Residue replacements in an antibody Fv directed at a bacterial DUF2442 domain-containing protein

The antibody covered a surface of this bacterial DUF2442 domain-containing protein formed mainly by loops, together with a few strand residues and the side of a helix. Exposed hydrophobic side chains lay there among charged ones. All structures and effects on binding described here were estimates from a structure prediction model, and none was measured.

Target sequence: MAAAERRHTRAIAWDHTGDGVVPYRATIDGRVHEIRINDFPAEPLYTLLVDGEEVEDLDDWPVAWTRPATPQALLDKLANAKRT

Starting Fv: VH: DVQLQESGPSLVKPSQTLSLTCSVTGDSVTFNAWSWIRKFPGNRLEYMGFVLPFGITQYNPSLKSRISITRDTSKNQYYLDLNSVTTEDTATYYCANGSGIYWGQGTLVTVSA VL: DIVLTQSPATLSVTPGNSVSLSCRASQSISNKLHWYQQKSHESPRLLIKYASTLASGIPSRFSGSGSGTDFTLSINSVETEDFGMYFCQQAESNPVTFGGGTKLEIK

Predicted starting complex, target first:
């Protein structure tokens, strides 16, 4: 709880990995932080991993976090693959 | 803090399209899943569908031929269109985020001639 | 569609007593079961996610248990603000479905 609150108030500029399953990555204090997209709604939509370990699910994006635009090629690929 | 607000007509005639808007503040429609749920008279809830961060939708199969959920990221809104309504579509309509933590207040839509 | 059967349909309780509400799924849904409360003229409120995880801001007198097909919502020492409708919801399979609800009312 306290660690998550501190993490959520930090300004983090995420990079896009080009991957649709783990689209966001940032290195913070020497540790690799990644955001994974899960199989919603059976799973929470996003999970934060720190050095490969799951640390929390994300219901909301913290306002301090800046996300890059999703590459259009990835959007097109995911839209065609998940259309139902 | 995230807030959702439904808006749209309260009365729709049979065979018309029911169109609702959900206005979102405190979160981006771009980066979350966003749902429409309705509650019929008699307290029966039905999950209608959702739109994912990439614009991918998943609809209740019972509604698939009639339902459309879309987004306007510049207005931070998402929408429900339900075609060819009948009196059986009379319900209170809710927008909600994917986790079910944040809900709008609900809007009663009556389908009547 | 996965059918969720809630029982009893109505549960009368004196404040201060404890109750258990049942939700049974027509097939296994693992732990993908959520509980909502809805009071008159209010929107649903998430209480329990994934069978047993208490949602943020929900009093600890609420708890959930079960997996597979049989799930229970427990309310320890019911308070007057707890009266209203309770719904279970499964997220394992499309379409997402809700139970028919249990009305918790004052005895």
């Amino acid at each position: 709880m306290a660690a998550a609150e501190r993490r959520h108030t930090r300004a983090i500029a995420w990079d896009h990995t080009g991957d649709g399953v783990v689209p966001y990555r940032a290195t913070i204090d020497g540790r690799v932080h990644e955001i994974r997209i899960n199989d919603f709604p059976a799973e929470p939509l996003y999970t934060l991993l720190v050095d490969g370990e799951e640390v929390e699910d994300l219901d909301d994006w913290p306002v301090a976090w800046t996300r890059p635009a999703t590459p259009q090629a990835l959007l097109d690929k995911l839209a065609n693959a998940k259309r139902t | 803090d995230v807030q959702l607000q439904e808006s749209g007509p309260s009365l729709v005639k049979p065979s018309q399209t029911l169109s609702l808007t959900c206005s979102v503040t405190g979160d981006s429609v771009t980066f979350n899943a966003w749902s429409w749920i309705r509650k019929f008279p008699g307290n029966r809830l039905e999950y209608m569908g959702f739109v994912l961060p990439f614009g991918i939708t998943q609809y209740n199969p019972s509604l698939k031929s009639r339902i459309s959920i879309t987004r306007d990221t510049s207005k931070n809104q998402y929408y429900l269109d339900l075609n060819s309504v009948t009196t059986e579509d009379t319900a209170t309509y809710y927008c909600a985020n994917g986790s079910g933590i944040y809900w709008g207040q609900g809007t009663l839509v009556t389908v009547s001639a | 569609d996965i059918v969720l059967t809630q029982s009893p349909a109505t549960l009368s309780v004196t404040p201060g007593n404890s109750v258990s509400l049942s939700c049974r799924a027509s097939q296994s849904i693992s732990n993908k079961l959520h509980w909502y409360q809805q009071k008159s003229h209010e929107s649903p409120r998430l209480l329990i996610k994934y069978a047993s995880t208490l949602a943020s801001g929900i009093p600890s007198r609420f708890s959930g248990s079960g997996s597979g097909t049989d799930f229970t919502l427990s309310i320890n020492s019911v308070e007057t603000e707890d009266f209203g409708m309770y719904f279970c919801q499964q997220a394992e399979s499309n379409p997402v479905t809700f139970g028919g609800g249990t009305k918790l009312e004052i005895k």

Numbering is sequential along each chain and follows no antibody scheme. Binder residues are marked heavy or light, and unmarked residues belong to the target. Each trial made one replacement in the best design so far, termed the template, and was compared with it.

Trial 1. Given heavy p.Gly98Leu in CDR-H3, the model expected greatly diminished binding. The glycine had only grazed Phe40, and with leucine the complex could not be modelled reliably. Lack of room, or a backbone shape that needed glycine, may have been responsible, but no dependable contacts were available to test either idea.

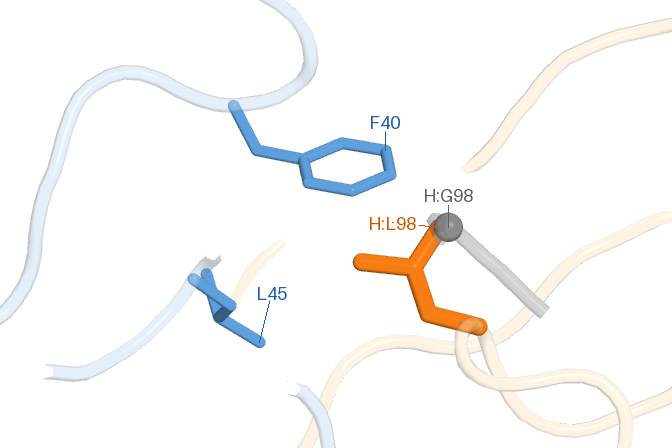
Heavy p.Gly98Leu near Phe40 and Leu45, with the old side chain in gray, the new one in orange and target residues in blue. These views use one predicted model apiece and draw its polar contacts as dashes; the discussion ignores those that don't recur across predictions.

Trial 2. Heavy p.Ile56Trp in CDR-H2 was predicted to be roughly neutral for binding. Isoleucine had rested against Leu78 and Lys82, whereas tryptophan met Ala81 and Lys82, and the backbone hydrogen bond between heavy Phe31 and Trp61 was lost. The larger side chain apparently exchanged one peripheral contact for another, and isoleucine was kept.

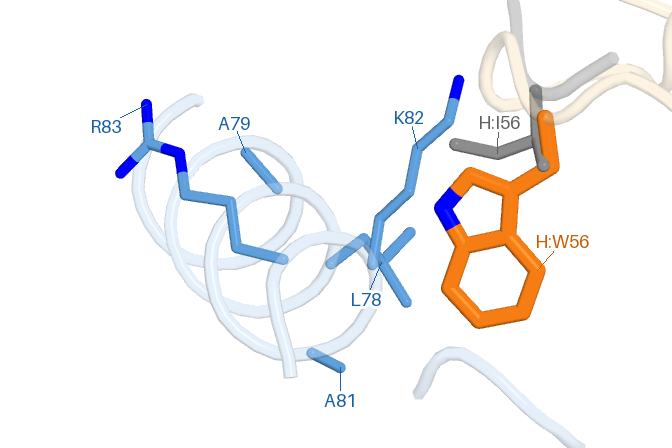
Heavy p.Ile56Trp beside Leu78, Ala81 and Lys82.

Trial 3. Predicted affinity after heavy p.Phe50Trp in CDR-H2 stood below that of the template. Both rings lay against Phe40 and Pro41, so the added bulk found no new partner. Heavy Ser99 gained a hydrogen bond to Asp60, but heavy Phe31 lost its backbone bond to Trp61 and heavy Ile101 left Asp59, suggesting that the indole disturbed the surrounding fit.

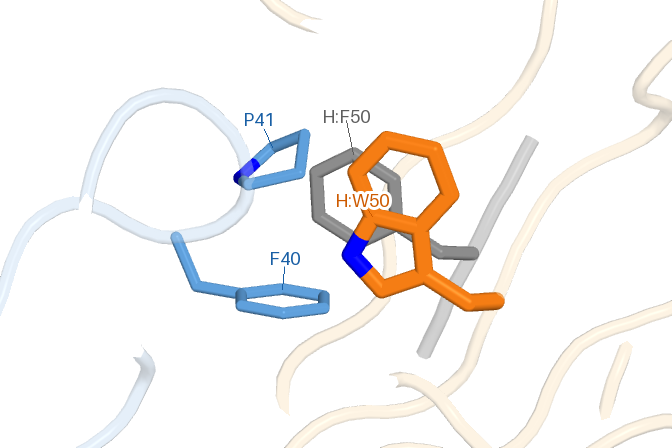
Heavy p.Phe50Trp with Phe40 and Pro41.

Trial 4. Light p.Tyr50Lys in CDR-L2 seemed, in the model, to diminish affinity. Tyrosine had covered Glu43 and Pro44, while lysine scarcely reached Pro44 and formed no salt bridge with Glu43. The backbone bond from heavy Phe31 to Trp61 was again absent. An unpaired positive charge next to light Lys49 may have been unfavorable.

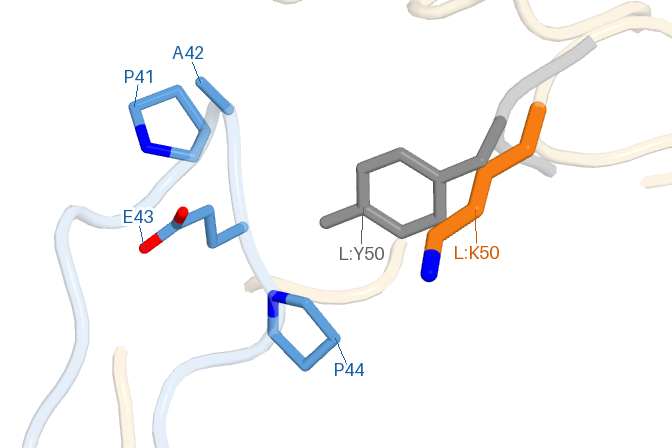
Light p.Tyr50Lys beside the loop from Pro41 to Pro44.

Trial 5. When heavy p.Phe31Asp was introduced in CDR-H1, the computed verdict for binding was improvement. Phenylalanine had leaned on Arg67 and made backbone hydrogen bonds to Tyr46 and Trp61. Aspartate kept those bonds and added a salt bridge with Arg67, a hydrogen bond to Tyr24 and close contact with Trp61. A carboxylate presumably suited the arginine and the tyrosine hydroxyl better than a nonpolar ring did. This design became the template.

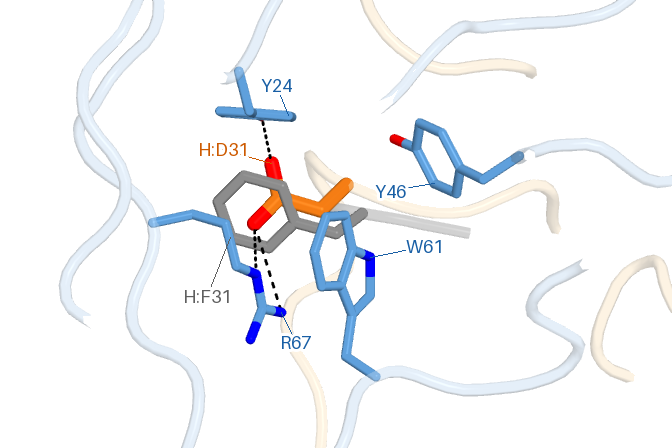
Heavy p.Phe31Asp among Tyr24, Tyr46, Trp61 and Arg67.

Trial 6. Where heavy p.Thr30Glu was made in CDR-H1, predicted affinity climbed. Threonine had held no lasting contact with the target, but glutamate formed hydrogen bonds to both the backbone and the side chain of Thr70. Its greater length probably brought a hydrogen bond acceptor within reach of that loop. The replacement was carried forward with heavy Asp31.

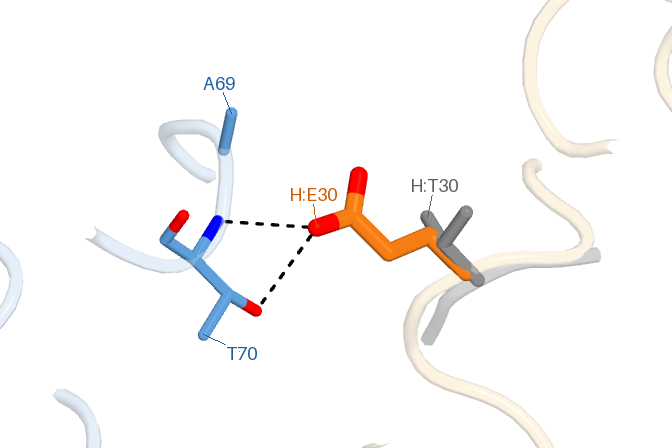
Heavy p.Thr30Glu next to Ala69 and Thr70.

Trial 7. With heavy p.Asp27Tyr in CDR-H1, the model expected much weaker binding. In this template, the aspartate touched Trp61 and formed a salt bridge with Arg67. Tyrosine stayed against Trp61 and bonded to its backbone, but gave up the bridge. Although heavy Asn32 gained a hydrogen bond to Asp60, heavy Glu30 lost its bond to the Thr70 backbone, and heavy Asp31 lost those to Tyr24 and Trp61. The ring appeared to have unsettled the loop's polar network.

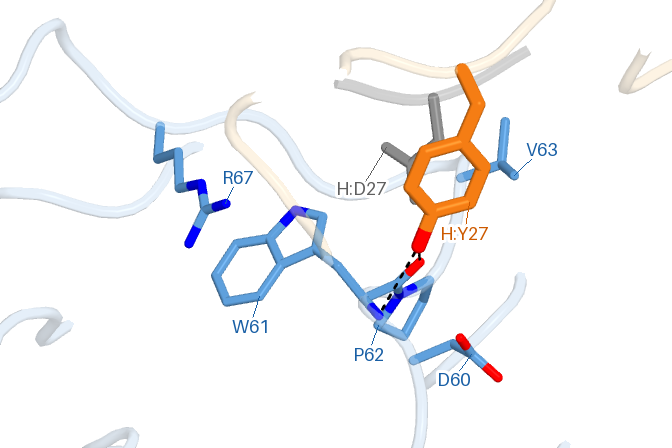
Heavy p.Asp27Tyr near Asp60, Trp61 and Arg67.

Trial 8. Heavy p.Ile101Leu in CDR-H3 was likely, by prediction, to be about neutral relative to the template. Isoleucine had lain against Asp59, whereas leucine only brushed Asp60. Contact between an aliphatic side chain and this acidic stretch probably contributed little, and the template was retained.

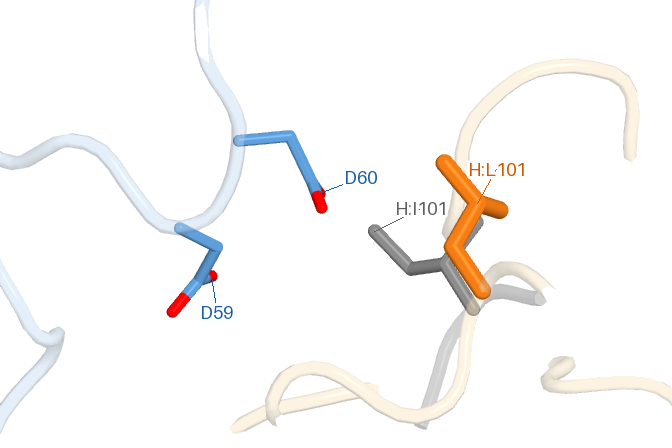
Heavy p.Ile101Leu beside Asp59 and Asp60.

Trial 9. Computed affinity after heavy p.Ile101Val stood about level with that of the template. The shorter valine also gave up Asp59 for a marginal contact with Asp60. Together with the leucine result, this suggested that the exact aliphatic shape mattered little here, and isoleucine remained.

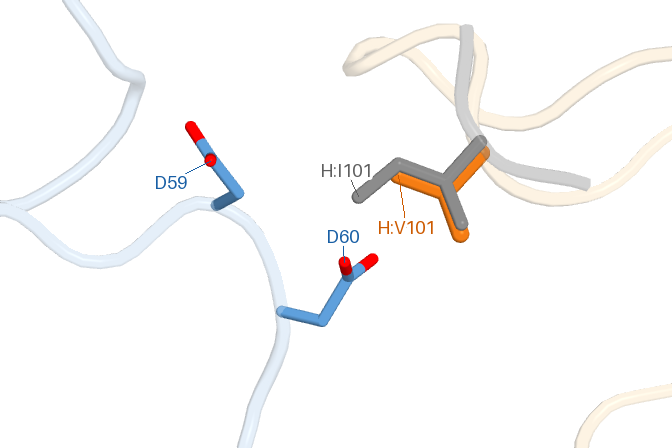
Heavy p.Ile101Val beside Asp59 and Asp60.

Trial 10. Heavy p.Asp31Tyr seemed to diminish predicted affinity sharply. Tyrosine lay against Tyr24 and Arg67, kept the backbone bond to Tyr46 and bonded to the backbone of Pro68. It sacrificed the Arg67 salt bridge and the hydrogen bonds to Tyr24 and Trp61. Heavy Glu30 also lost the Thr70 backbone, and heavy Phe54 parted from Gly20. Both aromatic residues at this position had thus fared worse than aspartate, implying a preference for a small acid.

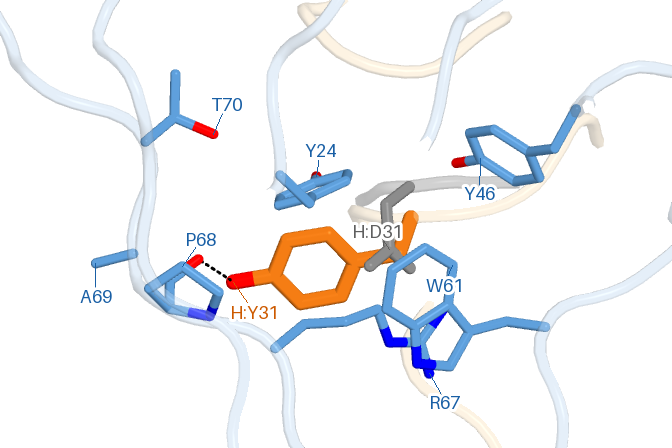
Heavy p.Asp31Tyr among Tyr24, Tyr46, Trp61, Arg67 and Pro68.

Trial 11. When heavy p.Pro53Lys was introduced in CDR-H2, the modelled verdict for binding was severe impairment. Proline had nestled against Ile37 and Leu45. Lysine retained Ile37 and hydrogen bonded to Tyr24 but lost Leu45, while heavy Asn32 gained a bond to Asp60 and heavy Ile101 left Asp59. Placing a charge in a hydrophobic patch and removing proline's restraint on the loop probably outweighed the new bonds.

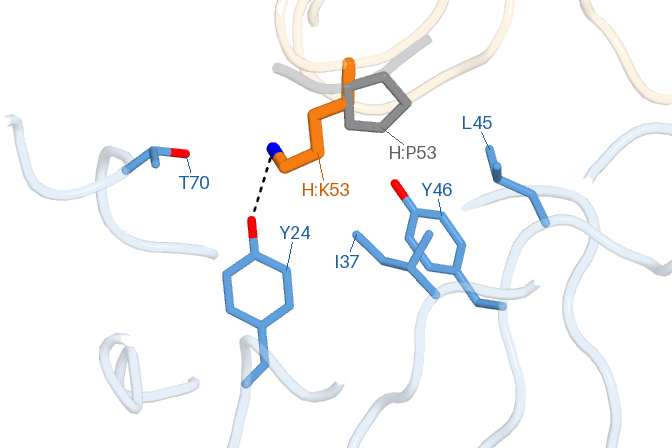
Heavy p.Pro53Lys near Tyr24, Ile37 and Leu45.

Trial 12. Where light p.Lys49Tyr was made, in the framework just before CDR-L2, computed affinity fell. Lysine had formed a salt bridge with Asp59, which tyrosine hardly reached, and heavy Ile101 also lost that residue. Since the isoleucine contact had seemed dispensable, the missing charge pair was the likelier cause.

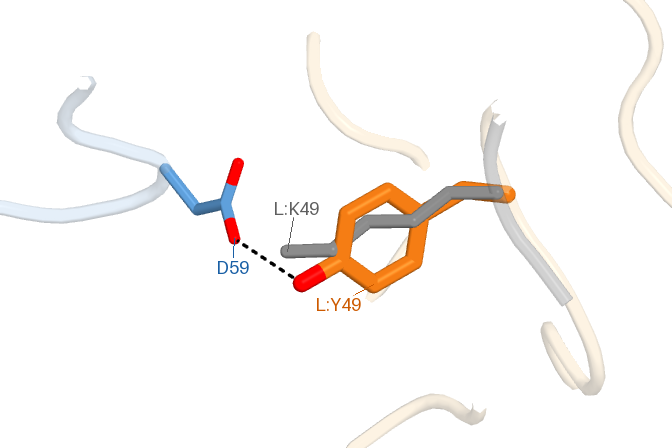
Light p.Lys49Tyr opposite Asp59.

Trial 13. Given heavy p.Phe54Tyr in CDR-H2, the model expected improved binding. Phenylalanine was by then seated among Gly20, Thr70 and the helical residues Leu74, Leu75 and Leu78. Tyrosine preserved all these contacts and added a hydrogen bond to the Gly20 backbone. Its hydroxyl apparently found a polar partner at the rim of the site without displacing the ring. This design became the template.

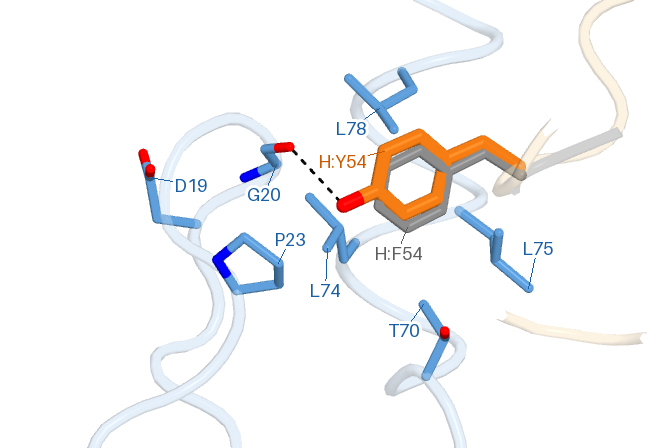
Heavy p.Phe54Tyr among Gly20, Thr70, Leu74, Leu75 and Leu78.

Trial 14. Heavy p.Asp27Asn was predicted to be essentially neutral for binding. Asparagine replaced the Arg67 salt bridge with a hydrogen bond and gave up contact with Trp61. Elsewhere, heavy Ser99 bonded to the Asp59 backbone, and heavy Tyr102 took over from heavy Asn97 in bonding to Asp60. Charge therefore seemed inessential here, pointing to bulk as the problem with tyrosine in trial 7. Aspartate was kept.

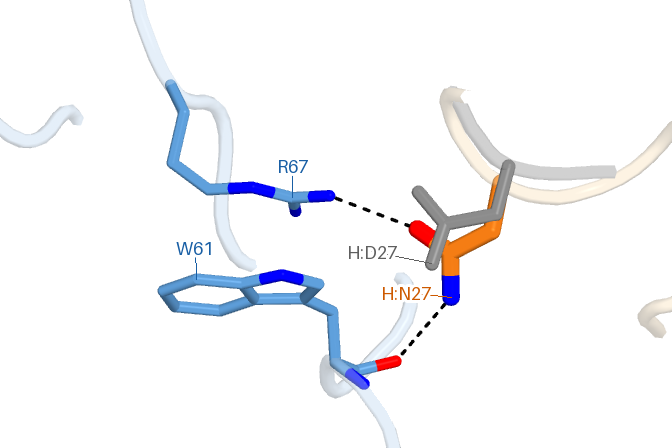
Heavy p.Asp27Asn with Trp61 and Arg67.

Trial 15. Modelled affinity after heavy p.Tyr102Phe in CDR-H3 stood close to that of the template. Tyrosine had only skimmed Asp60, and phenylalanine settled more closely against it, while heavy Tyr54 lost Leu75. The hydroxyl had no steady target partner in the template, which may explain why its removal mattered little. The replacement was not adopted.

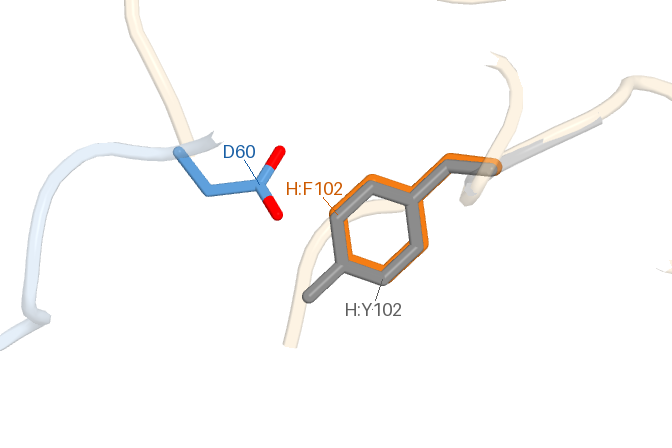
Heavy p.Tyr102Phe beside Asp60.

Trial 16. Heavy p.Ala33Ile in CDR-H1 seemed, by computation, to weaken binding. Alanine had touched Phe40, and isoleucine reached both Phe40 and Leu45, while heavy Tyr54 again lost Leu75. These contacts did not readily explain the decline, although the branched side chain may have crowded an already close fit.

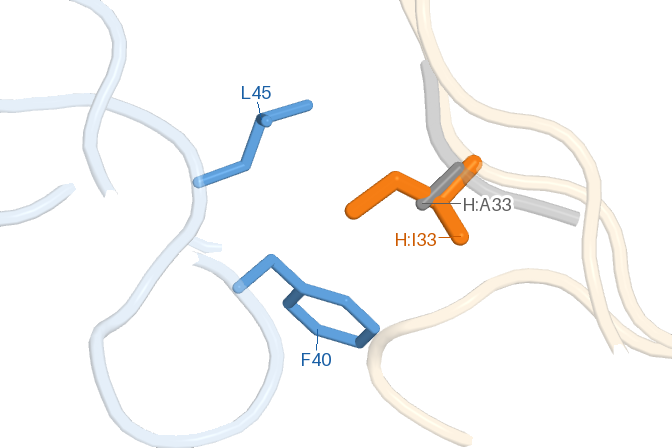
Heavy p.Ala33Ile against Phe40 and Leu45.

Trial 17. When light p.Tyr50Thr was introduced, the predicted verdict for binding was little change. Tyrosine now rested only on Pro44, threonine made no persistent contact, and heavy Tyr54 lost Leu75. The ring thus appeared dispensable, and the lysine penalty in trial 4 may have reflected charge, though the templates differed. Tyrosine was retained.

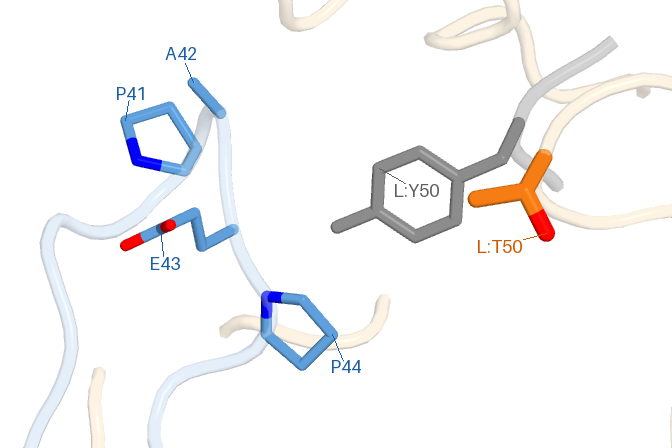
Light p.Tyr50Thr beside the loop from Pro41 to Pro44.

Trial 18. Where heavy p.Asn32Phe was made in CDR-H1, predicted affinity dropped steeply. Asparagine had lightly touched Leu45, Trp61 and Arg67, whereas phenylalanine pressed against Leu45, Tyr46, Asp59 and Asp60. Heavy Asp31 lost both its backbone bond and its packing with Trp61, and Ile37 passed from heavy Pro53 to heavy Tyr54. The ring probably wedged the loop out of position while covering acidic groups it could not satisfy.

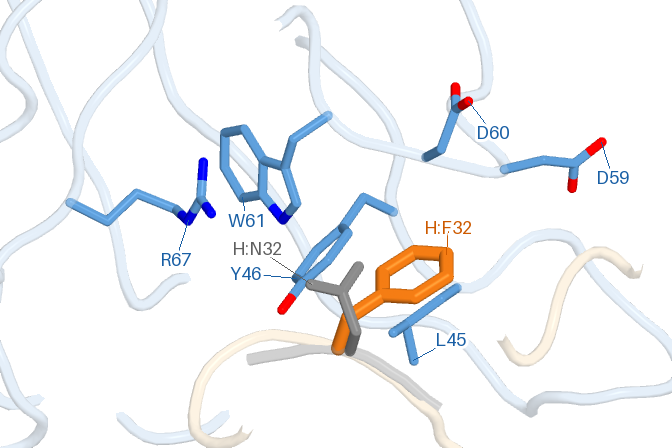
Heavy p.Asn32Phe among Leu45, Tyr46, Asp59, Asp60, Trp61 and Arg67.

The best design overall was that of trial 13, which combined heavy p.Thr30Glu, p.Phe31Asp and p.Phe54Tyr with an unchanged light chain. It was predicted to bind far better than the starting Fv, and its interface was modelled with confidence.

Final Fv: VH: DVQLQESGPSLVKPSQTLSLTCSVTGDSVEDNAWSWIRKFPGNRLEYMGFVLPYGITQYNPSLKSRISITRDTSKNQYYLDLNSVTTEDTATYYCANGSGIYWGQGTLVTVSA VL: DIVLTQSPATLSVTPGNSVSLSCRASQSISNKLHWYQQKSHESPRLLIKYASTLASGIPSRFSGSGSGTDFTLSINSVETEDFGMYFCQQAESNPVTFGGGTKLEIK

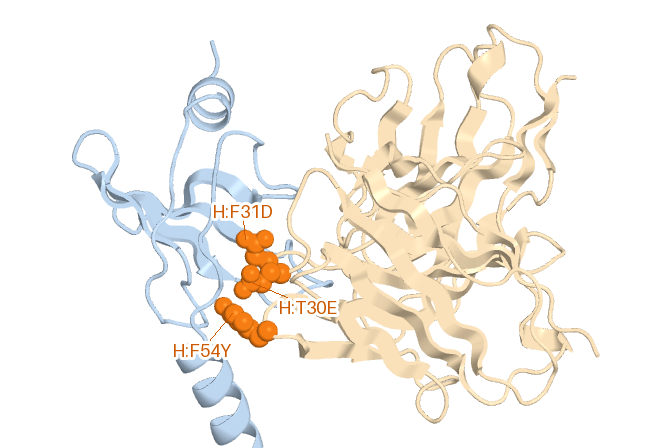
The final complex, with the target in pale blue, the binder in pale orange and the side chains that differ from the start as orange spheres.

For this target, the predictions favored a polar, acidic CDR-H1: aspartate at heavy 31 to engage Arg67 and Tyr24, glutamate at heavy 30 to reach Thr70, and a small polar residue, charged or not, at heavy 27. They favored tyrosine at heavy 54, with its ring against the helical leucines and a hydrogen bond to Gly20, and lysine at light 49 opposite Asp59. The hydrophobic patch of Ile37, Phe40, Pro41 and Leu45 was best served by the existing heavy Ala33, Phe50 and Pro53. Heavy Leu52 and light Lys32 and Ala91 also met this region but were never varied.

Heavy 56, 101 and 102 tolerated the replacements tried, as did light 50 with threonine, without predicted gain. The predictions argued against aromatic rings at heavy 27, 31 and 32 or light 49, added bulk at heavy 33, 50 and 98, and lysine at heavy 53 or light 50. Overall, they favored new polar bonds that left the surrounding fit intact over larger side chains that merely touched more of the target.